# Fitting a nanobody to a helix, a strand and their loops

How can a binder cover exposed hydrophobic side chains while satisfying the charges and backbone groups scattered among them? This was the problem posed by a site on the SH3 domain-binding glutamic acid-rich-like protein from Flustrina.

Target sequence, possibly a single domain: MGIRIFITSVSANSAVKKCQQLIVDVLTAKSIPFELVDISAPENEELKMFMREKAKPKEGQVNPMPPQIFSDDEYLGDYQAFDEAVEDNCLDVFLQLASATKTSEATVTLGVSF

Starting nanobody (VHH): QVQLVESGGGSVQAGGSLRLSCAASGNTLYVIIMGWFRQGPGKEREGVASILRNGGSTYYTDSVKGRFTISQDNAKNTIYLQMNSLKPEDTAMYFCAGGRLFFNGILDPSNYDYWGRGTQVTVSS

All structures and outcomes here were computed, and no affinity was measured. Numbering ran sequentially along each chain, without an antibody scheme. Each variant carried mutations in the nanobody's binding loops (CDRs) and was compared with its parent, the incumbent, meaning the best design so far.

## 1. p.Arg100Tyr

Arg100 in CDR3 formed a salt bridge with Asp25 on the target helix. The tyrosine variant scored far below the incumbent. It could not be placed reliably, but losing the positive partner for Asp25 was a plausible cause.

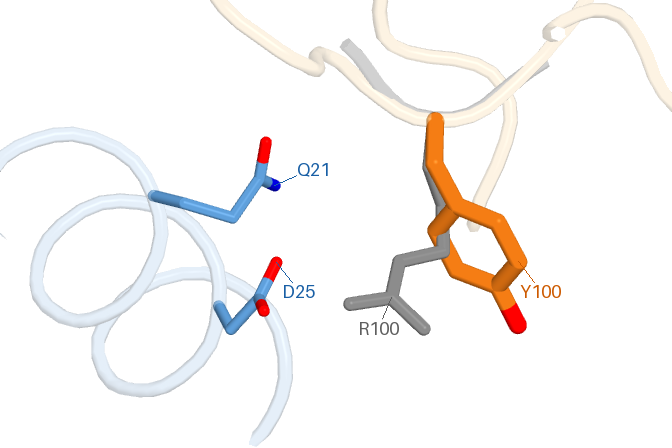
The p.Arg100Tyr variant on the earlier pose near target Gln21 and Asp25, with the old side chain gray, the new one orange and target residues blue. Each close-up shows one of several predicted models, with close polar atoms joined by dashes; the description keeps to bonds found in a majority of the models.

## 2. p.Leu52Met

Leu52 in CDR2 rested against Leu36 on a target strand. Predicted binding was essentially unchanged. Methionine kept that contact, suggesting that either hydrophobic side chain could serve, and leucine stayed.

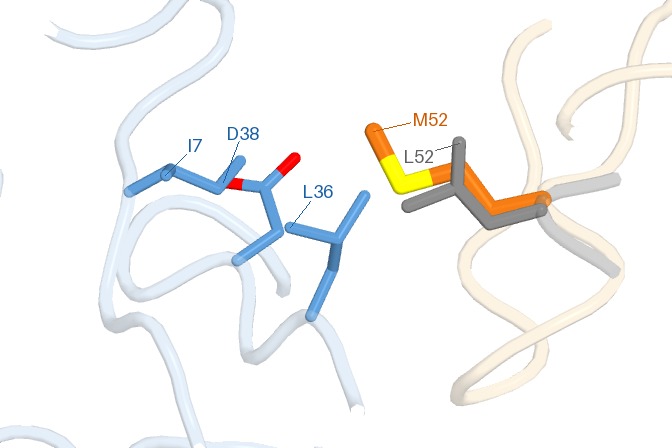
Mutation p.Leu52Met beside target Ile7, Leu36 and Asp38.

## 3. p.Asn104Tyr

Asn104 in CDR3 only grazed target Lys17. The variant ranked about level and was not kept. Tyrosine lay against Lys17 and hydrogen-bonded to the backbone of target Ser14, so added contacts did not guarantee a better prediction.

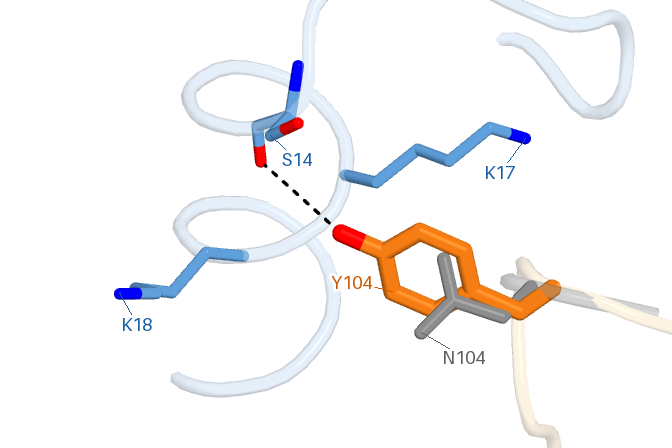
Mutation p.Asn104Tyr with target Ser14, Lys17 and Lys18.

## 4. p.Gly55Asn

Gly55 in CDR2 made marginal contact with target Glu35 and Leu36. Asparagine came out far behind in the prediction. No dependable pose emerged; perhaps the loop needed glycine's flexibility or small size to keep its fit against the strand.

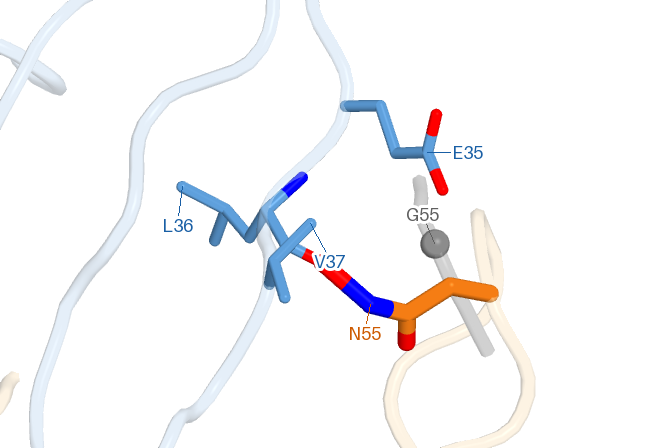
Mutation p.Gly55Asn near target Glu35, Leu36 and Val37.

## 5. p.Gly55Trp

The same glycine, at the fringe of target Glu35 and Leu36, became tryptophan. Predicted binding was greatly reduced. The complex was too uncertain to interpret, although crowding by the large ring was a reasonable guess.

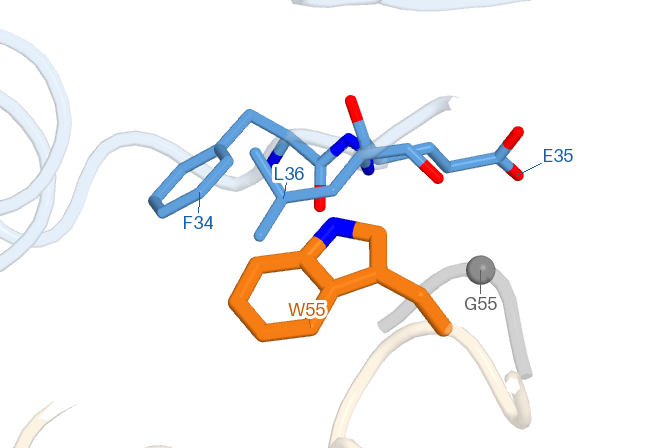
Mutation p.Gly55Trp near target Phe34, Glu35 and Leu36.

## 6. p.Leu29Ile + p.Gly55Met

Leu29 in CDR1 brushed target Thr28 and Ser31, as Gly55 did Glu35 and Leu36. The pair scored about the same as the incumbent and was dropped.

Ile29 had no consistent contact, while Met55 lay along target Glu35, Leu36 and Val37. Binder Asn54 gained contact with Glu35 but lost its backbone hydrogen bond to Leu36. Binder Tyr30 gained a hydrogen bond to Ser31, and binder Tyr59 lost packing against target Asp38. Gains and losses may have cancelled.

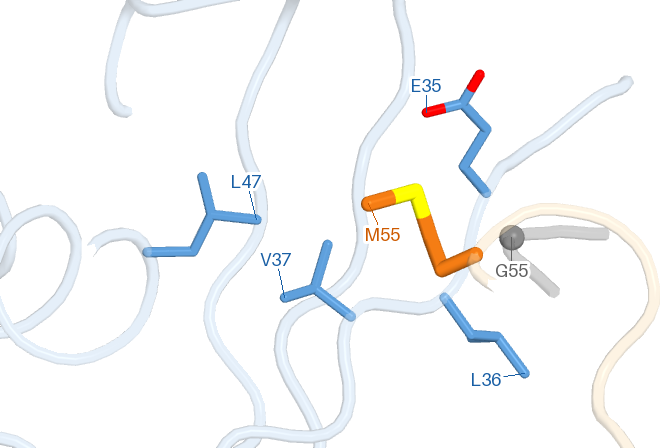
Mutation p.Gly55Met with target Glu35, Leu36, Val37 and Leu47.

## 7. p.Leu29Ile + p.Ile32Val

Both CDR1 residues touched the target lightly, Leu29 at Thr28 and Ser31, and Ile32 at Thr28 and Leu36. The ranking hardly moved, and the incumbent stayed. Ile29 settled against Ser31 while Val32 remained peripheral, as seemed reasonable for conservative changes.

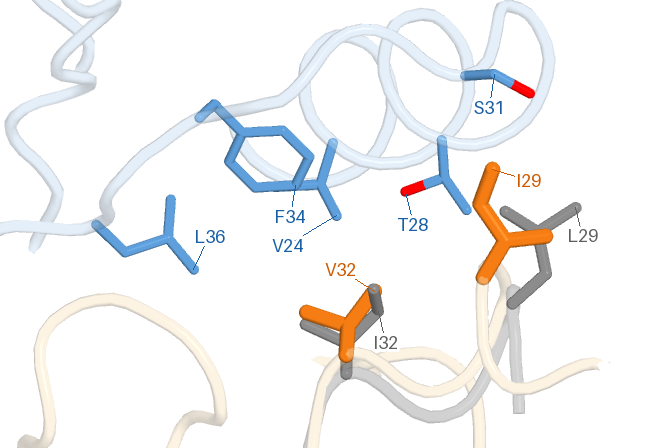
Mutations p.Leu29Ile + p.Ile32Val with target Val24, Thr28, Ser31, Phe34 and Leu36.

## 8. p.Tyr59Asp

Tyr59 in CDR2 leaned on target Asp38 and hydrogen-bonded to it. This variant ranked worse. Its placement was uncertain, but exchanging a hydrogen-bond donor for a carboxylate probably set two negative charges against each other.

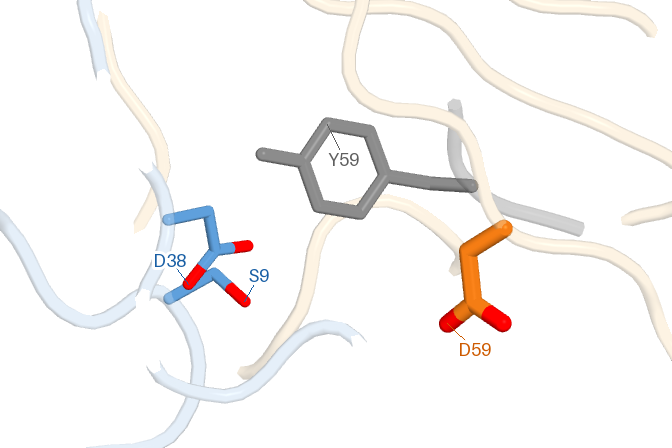
Mutation p.Tyr59Asp beside target Ser9 and Asp38.

## 9. p.Phe103Asp

Phe103 in CDR3 nestled among target Ile7, Lys17, Gln20, Gln21 and Val24. Aspartate scored far above the incumbent and was carried forward.

Asp103 formed a salt bridge with Lys17, and binder Asn54 gained packing against target Leu36. Binder Leu52, Tyr59 and Ile106 lost their packing against target Leu36, Asp38 and Ser9, respectively. Complementing the lysine's charge apparently outweighed both these losses and the ring's broad contact.

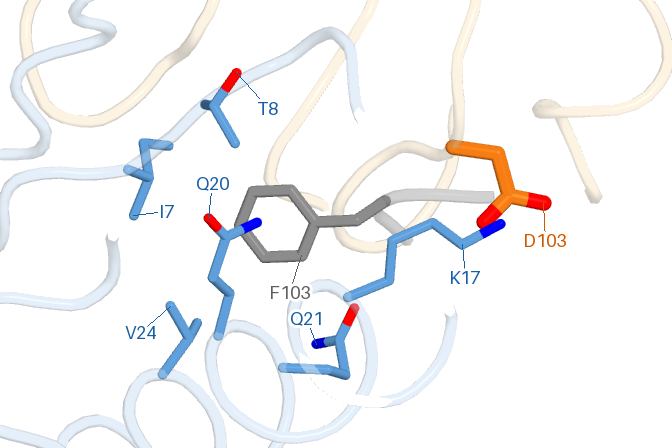
Mutation p.Phe103Asp among target Ile7, Thr8, Lys17, Gln20, Gln21 and Val24.

## 10. p.Gly55Met

In the new incumbent, Gly55 still skimmed target Glu35 and Leu36. The variant ranked far worse. Methionine again covered target Glu35, Leu36 and Val37, but binder Asn54 lost its packing against target Phe34 and Leu36 and its backbone bond to Leu36. Disturbing Asn54 probably cost more here than in variant 6, where other contacts appeared in exchange.

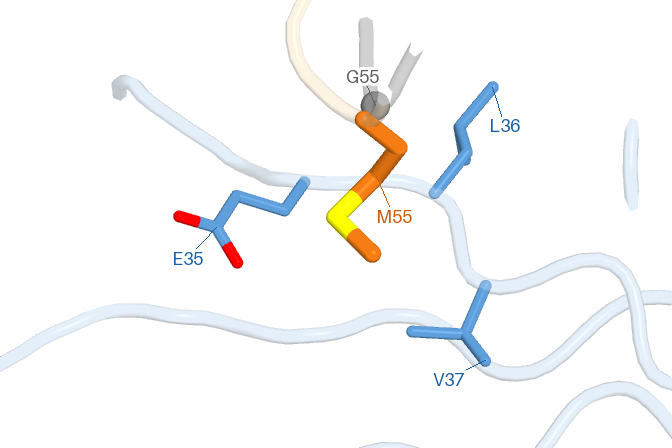
Mutation p.Gly55Met beside target Glu35, Leu36 and Val37.

## 11. p.Leu29Ile

Leu29 now rested on target Thr28. Isoleucine left predicted binding about the same and was not adopted. It preserved that contact, as expected of a similar side chain. Binder Asp103 exchanged its salt bridge with target Lys17 for a backbone hydrogen bond, hinting that the exact pairing was dispensable.

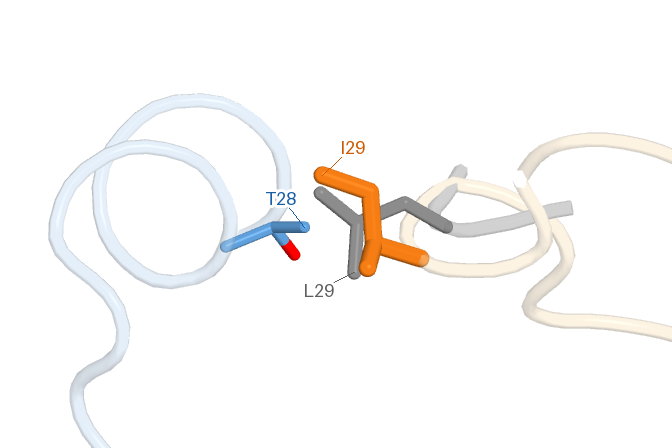
Mutation p.Leu29Ile beside target Thr28.

## 12. p.Asp103Asn

Asp103 held the salt bridge to target Lys17. Its amide counterpart fell far behind in the prediction and yielded no trustworthy pose. Because asparagine has nearly the same shape, the result pointed to negative charge as the useful property.

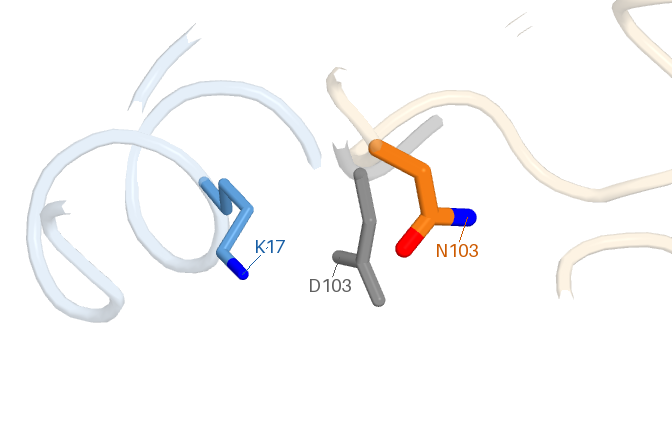
The p.Asp103Asn variant laid onto the earlier pose near target Lys17.

## 13. p.Leu29Ile + p.Ile106Met

Leu29 contacted target Thr28, whereas Ile106 in CDR3 had no stable partner. The pair came out ahead in the prediction and became the incumbent.

Ile29 stayed on Thr28, and Met106 reached target Ser9. Binder Leu52 regained target Leu36, and binder Asn104 hydrogen-bonded to target Lys17, which remained in contact with Asp103 without the salt bridge. Since p.Leu29Ile alone had been neutral, the longer, flexible methionine probably supplied the gain.

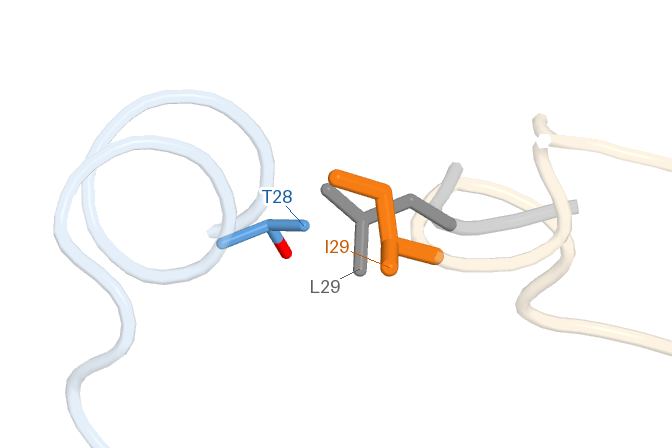
Mutation p.Leu29Ile with target Thr28.

## 14. p.Tyr30Phe

Tyr30 in CDR1 lay against target Thr28. Phenylalanine scored roughly level, so tyrosine stayed. The new ring contacted target Thr28 and Ala29, suggesting that the hydroxyl contributed little.

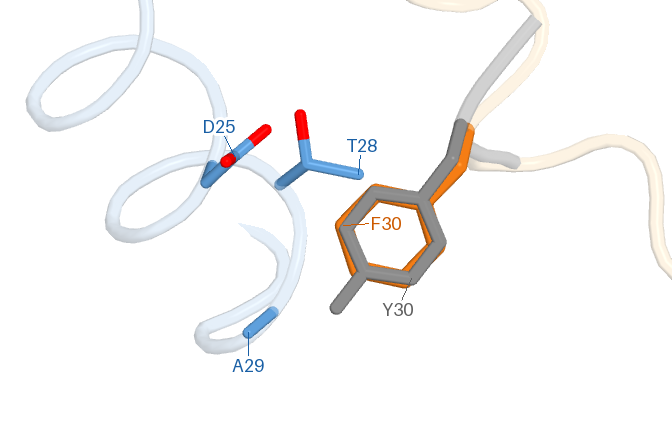
Mutation p.Tyr30Phe near target Asp25, Thr28 and Ala29.

## 15. p.Ser57Tyr

Ser57 in CDR2 hydrogen-bonded to Glu43 in a target loop. Predicted binding was sharply reduced. Tyrosine instead pressed against target Leu36, Val37 and Asn44, which apparently could not replace a short hydroxyl group placed at the carboxylate.

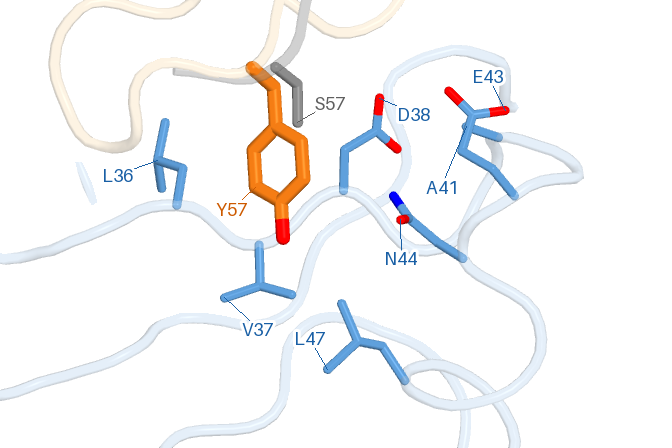
Mutation p.Ser57Tyr among target Leu36, Val37, Asp38, Ala41, Glu43, Asn44 and Leu47.

## 16. p.Tyr59Leu + p.Arg100Tyr

Tyr59 hydrogen-bonded to target Asp38, while Arg100 paired with target Asp25 and made a backbone hydrogen bond with target Gln21. The variant scored far below the incumbent, with no reliable placement. Both aspartates presumably lost their partners. As p.Arg100Tyr had been damaging alone, the leucine's share remained unknown.

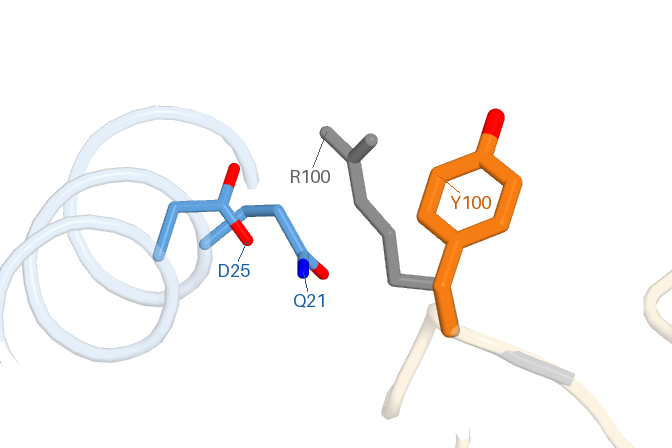
Mutation p.Arg100Tyr, with the variant laid onto the earlier pose, near target Gln21 and Asp25.

## 17. p.Arg100Gln + p.Asp103His

Arg100 engaged target Gln21 and Asp25, and Asp103 sat against target Lys17. Together, the mutations ranked far worse. The pose was unresolved; lost charge complementarity along the helix was a likely cause, though neither mutation could be singled out.

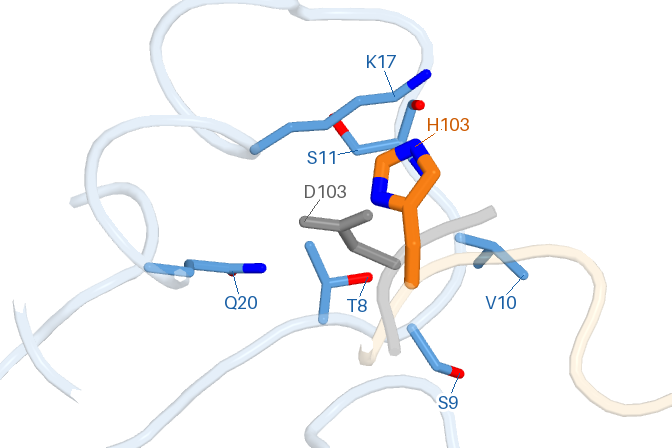
Mutation p.Asp103His, with the variant laid onto the earlier pose, near target Thr8, Ser9, Val10, Ser11, Lys17 and Gln20.

## 18. p.Tyr30Pro + p.Met106Asn

Tyr30 covered target Thr28, and Met106 covered target Ser9. Predicted binding was strongly reduced.

Pro30 scarcely reached Thr28, while Asn106 hydrogen-bonded to Ser9. Binder Phe102 lost its packing against target Gln21, and binder Asn104 traded its hydrogen bond to target Lys17 for one to the backbone of target Ser11. Lost packing at either position, or proline's backbone constraint, could have been responsible.

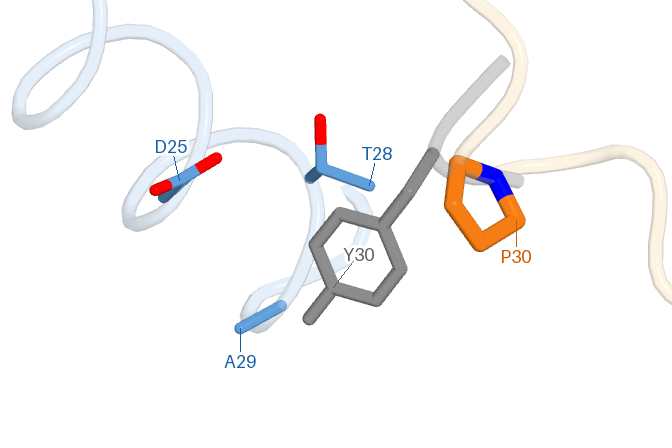
Mutation p.Tyr30Pro near target Asp25, Thr28 and Ala29.

## 19. p.Leu52Thr + p.Asn54Ser

Leu52 touched target Leu36, while Asn54 lay against target Phe34 and Leu36 and hydrogen-bonded to the backbone of each. The variant came out far behind in the prediction. No convincing pose emerged. Shorter side chains may have loosened the fit to the strand, but their effects were not separated.

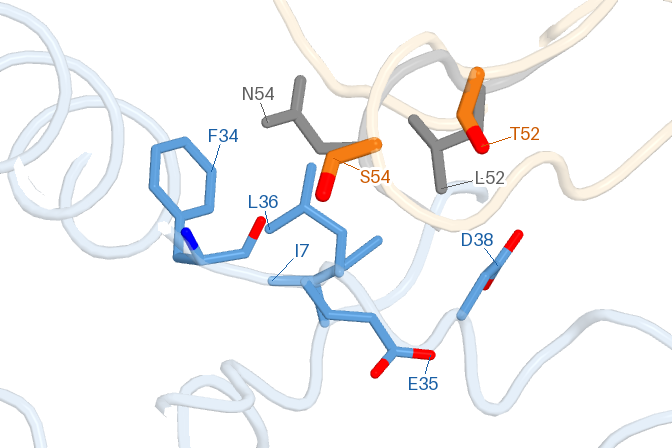
Mutations p.Leu52Thr + p.Asn54Ser laid onto the earlier pose near target Ile7, Phe34, Glu35, Leu36 and Asp38.

## What the predictions favored

The best design carried p.Leu29Ile + p.Phe103Asp + p.Ile106Met. It ranked far better than the start, with a confidently predicted interface.

Final sequence: QVQLVESGGGSVQAGGSLRLSCAASGNTIYVIIMGWFRQGPGKEREGVASILRNGGSTYYTDSVKGRFTISQDNAKNTIYLQMNSLKPEDTAMYFCAGGRLFDNGMLDPSNYDYWGRGTQVTVSS

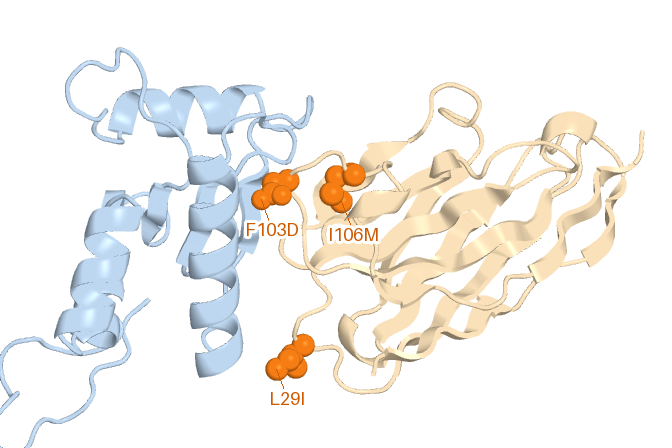
The final complex, with the target pale blue, the binder pale orange and side chains differing from the start as orange spheres.

Along the target helix, the predictions favored complementary charges: binder Arg100 opposite Asp25, and binder Asp103 near Lys17, even without a fixed salt bridge. Between them, binder Phe102, never itself mutated, covered target Ile7, Gln20, Gln21 and Val24. At target Ser9, methionine appeared preferable at binder position 106, beside backbone hydrogen bonds from binder Asn104 and Gly105.

Along the target strand, the favored CDR2 had leucine or methionine at 52, Asn54 bonded to the target backbone, and glycine at 55. The hydroxyl-bearing Ser57 and Tyr59 partnered target Glu43 and Asp38. CDR1 was more permissive, accepting leucine or isoleucine at 29 and tyrosine or phenylalanine at 30.

The predictions disfavored neutralizing binder positions 100 or 103, placing an acid at 59, putting a bulky ring at 57 and, in most settings, giving 55 a side chain. Matched charges and preserved hydrogen bonds generally counted for more than extra contact.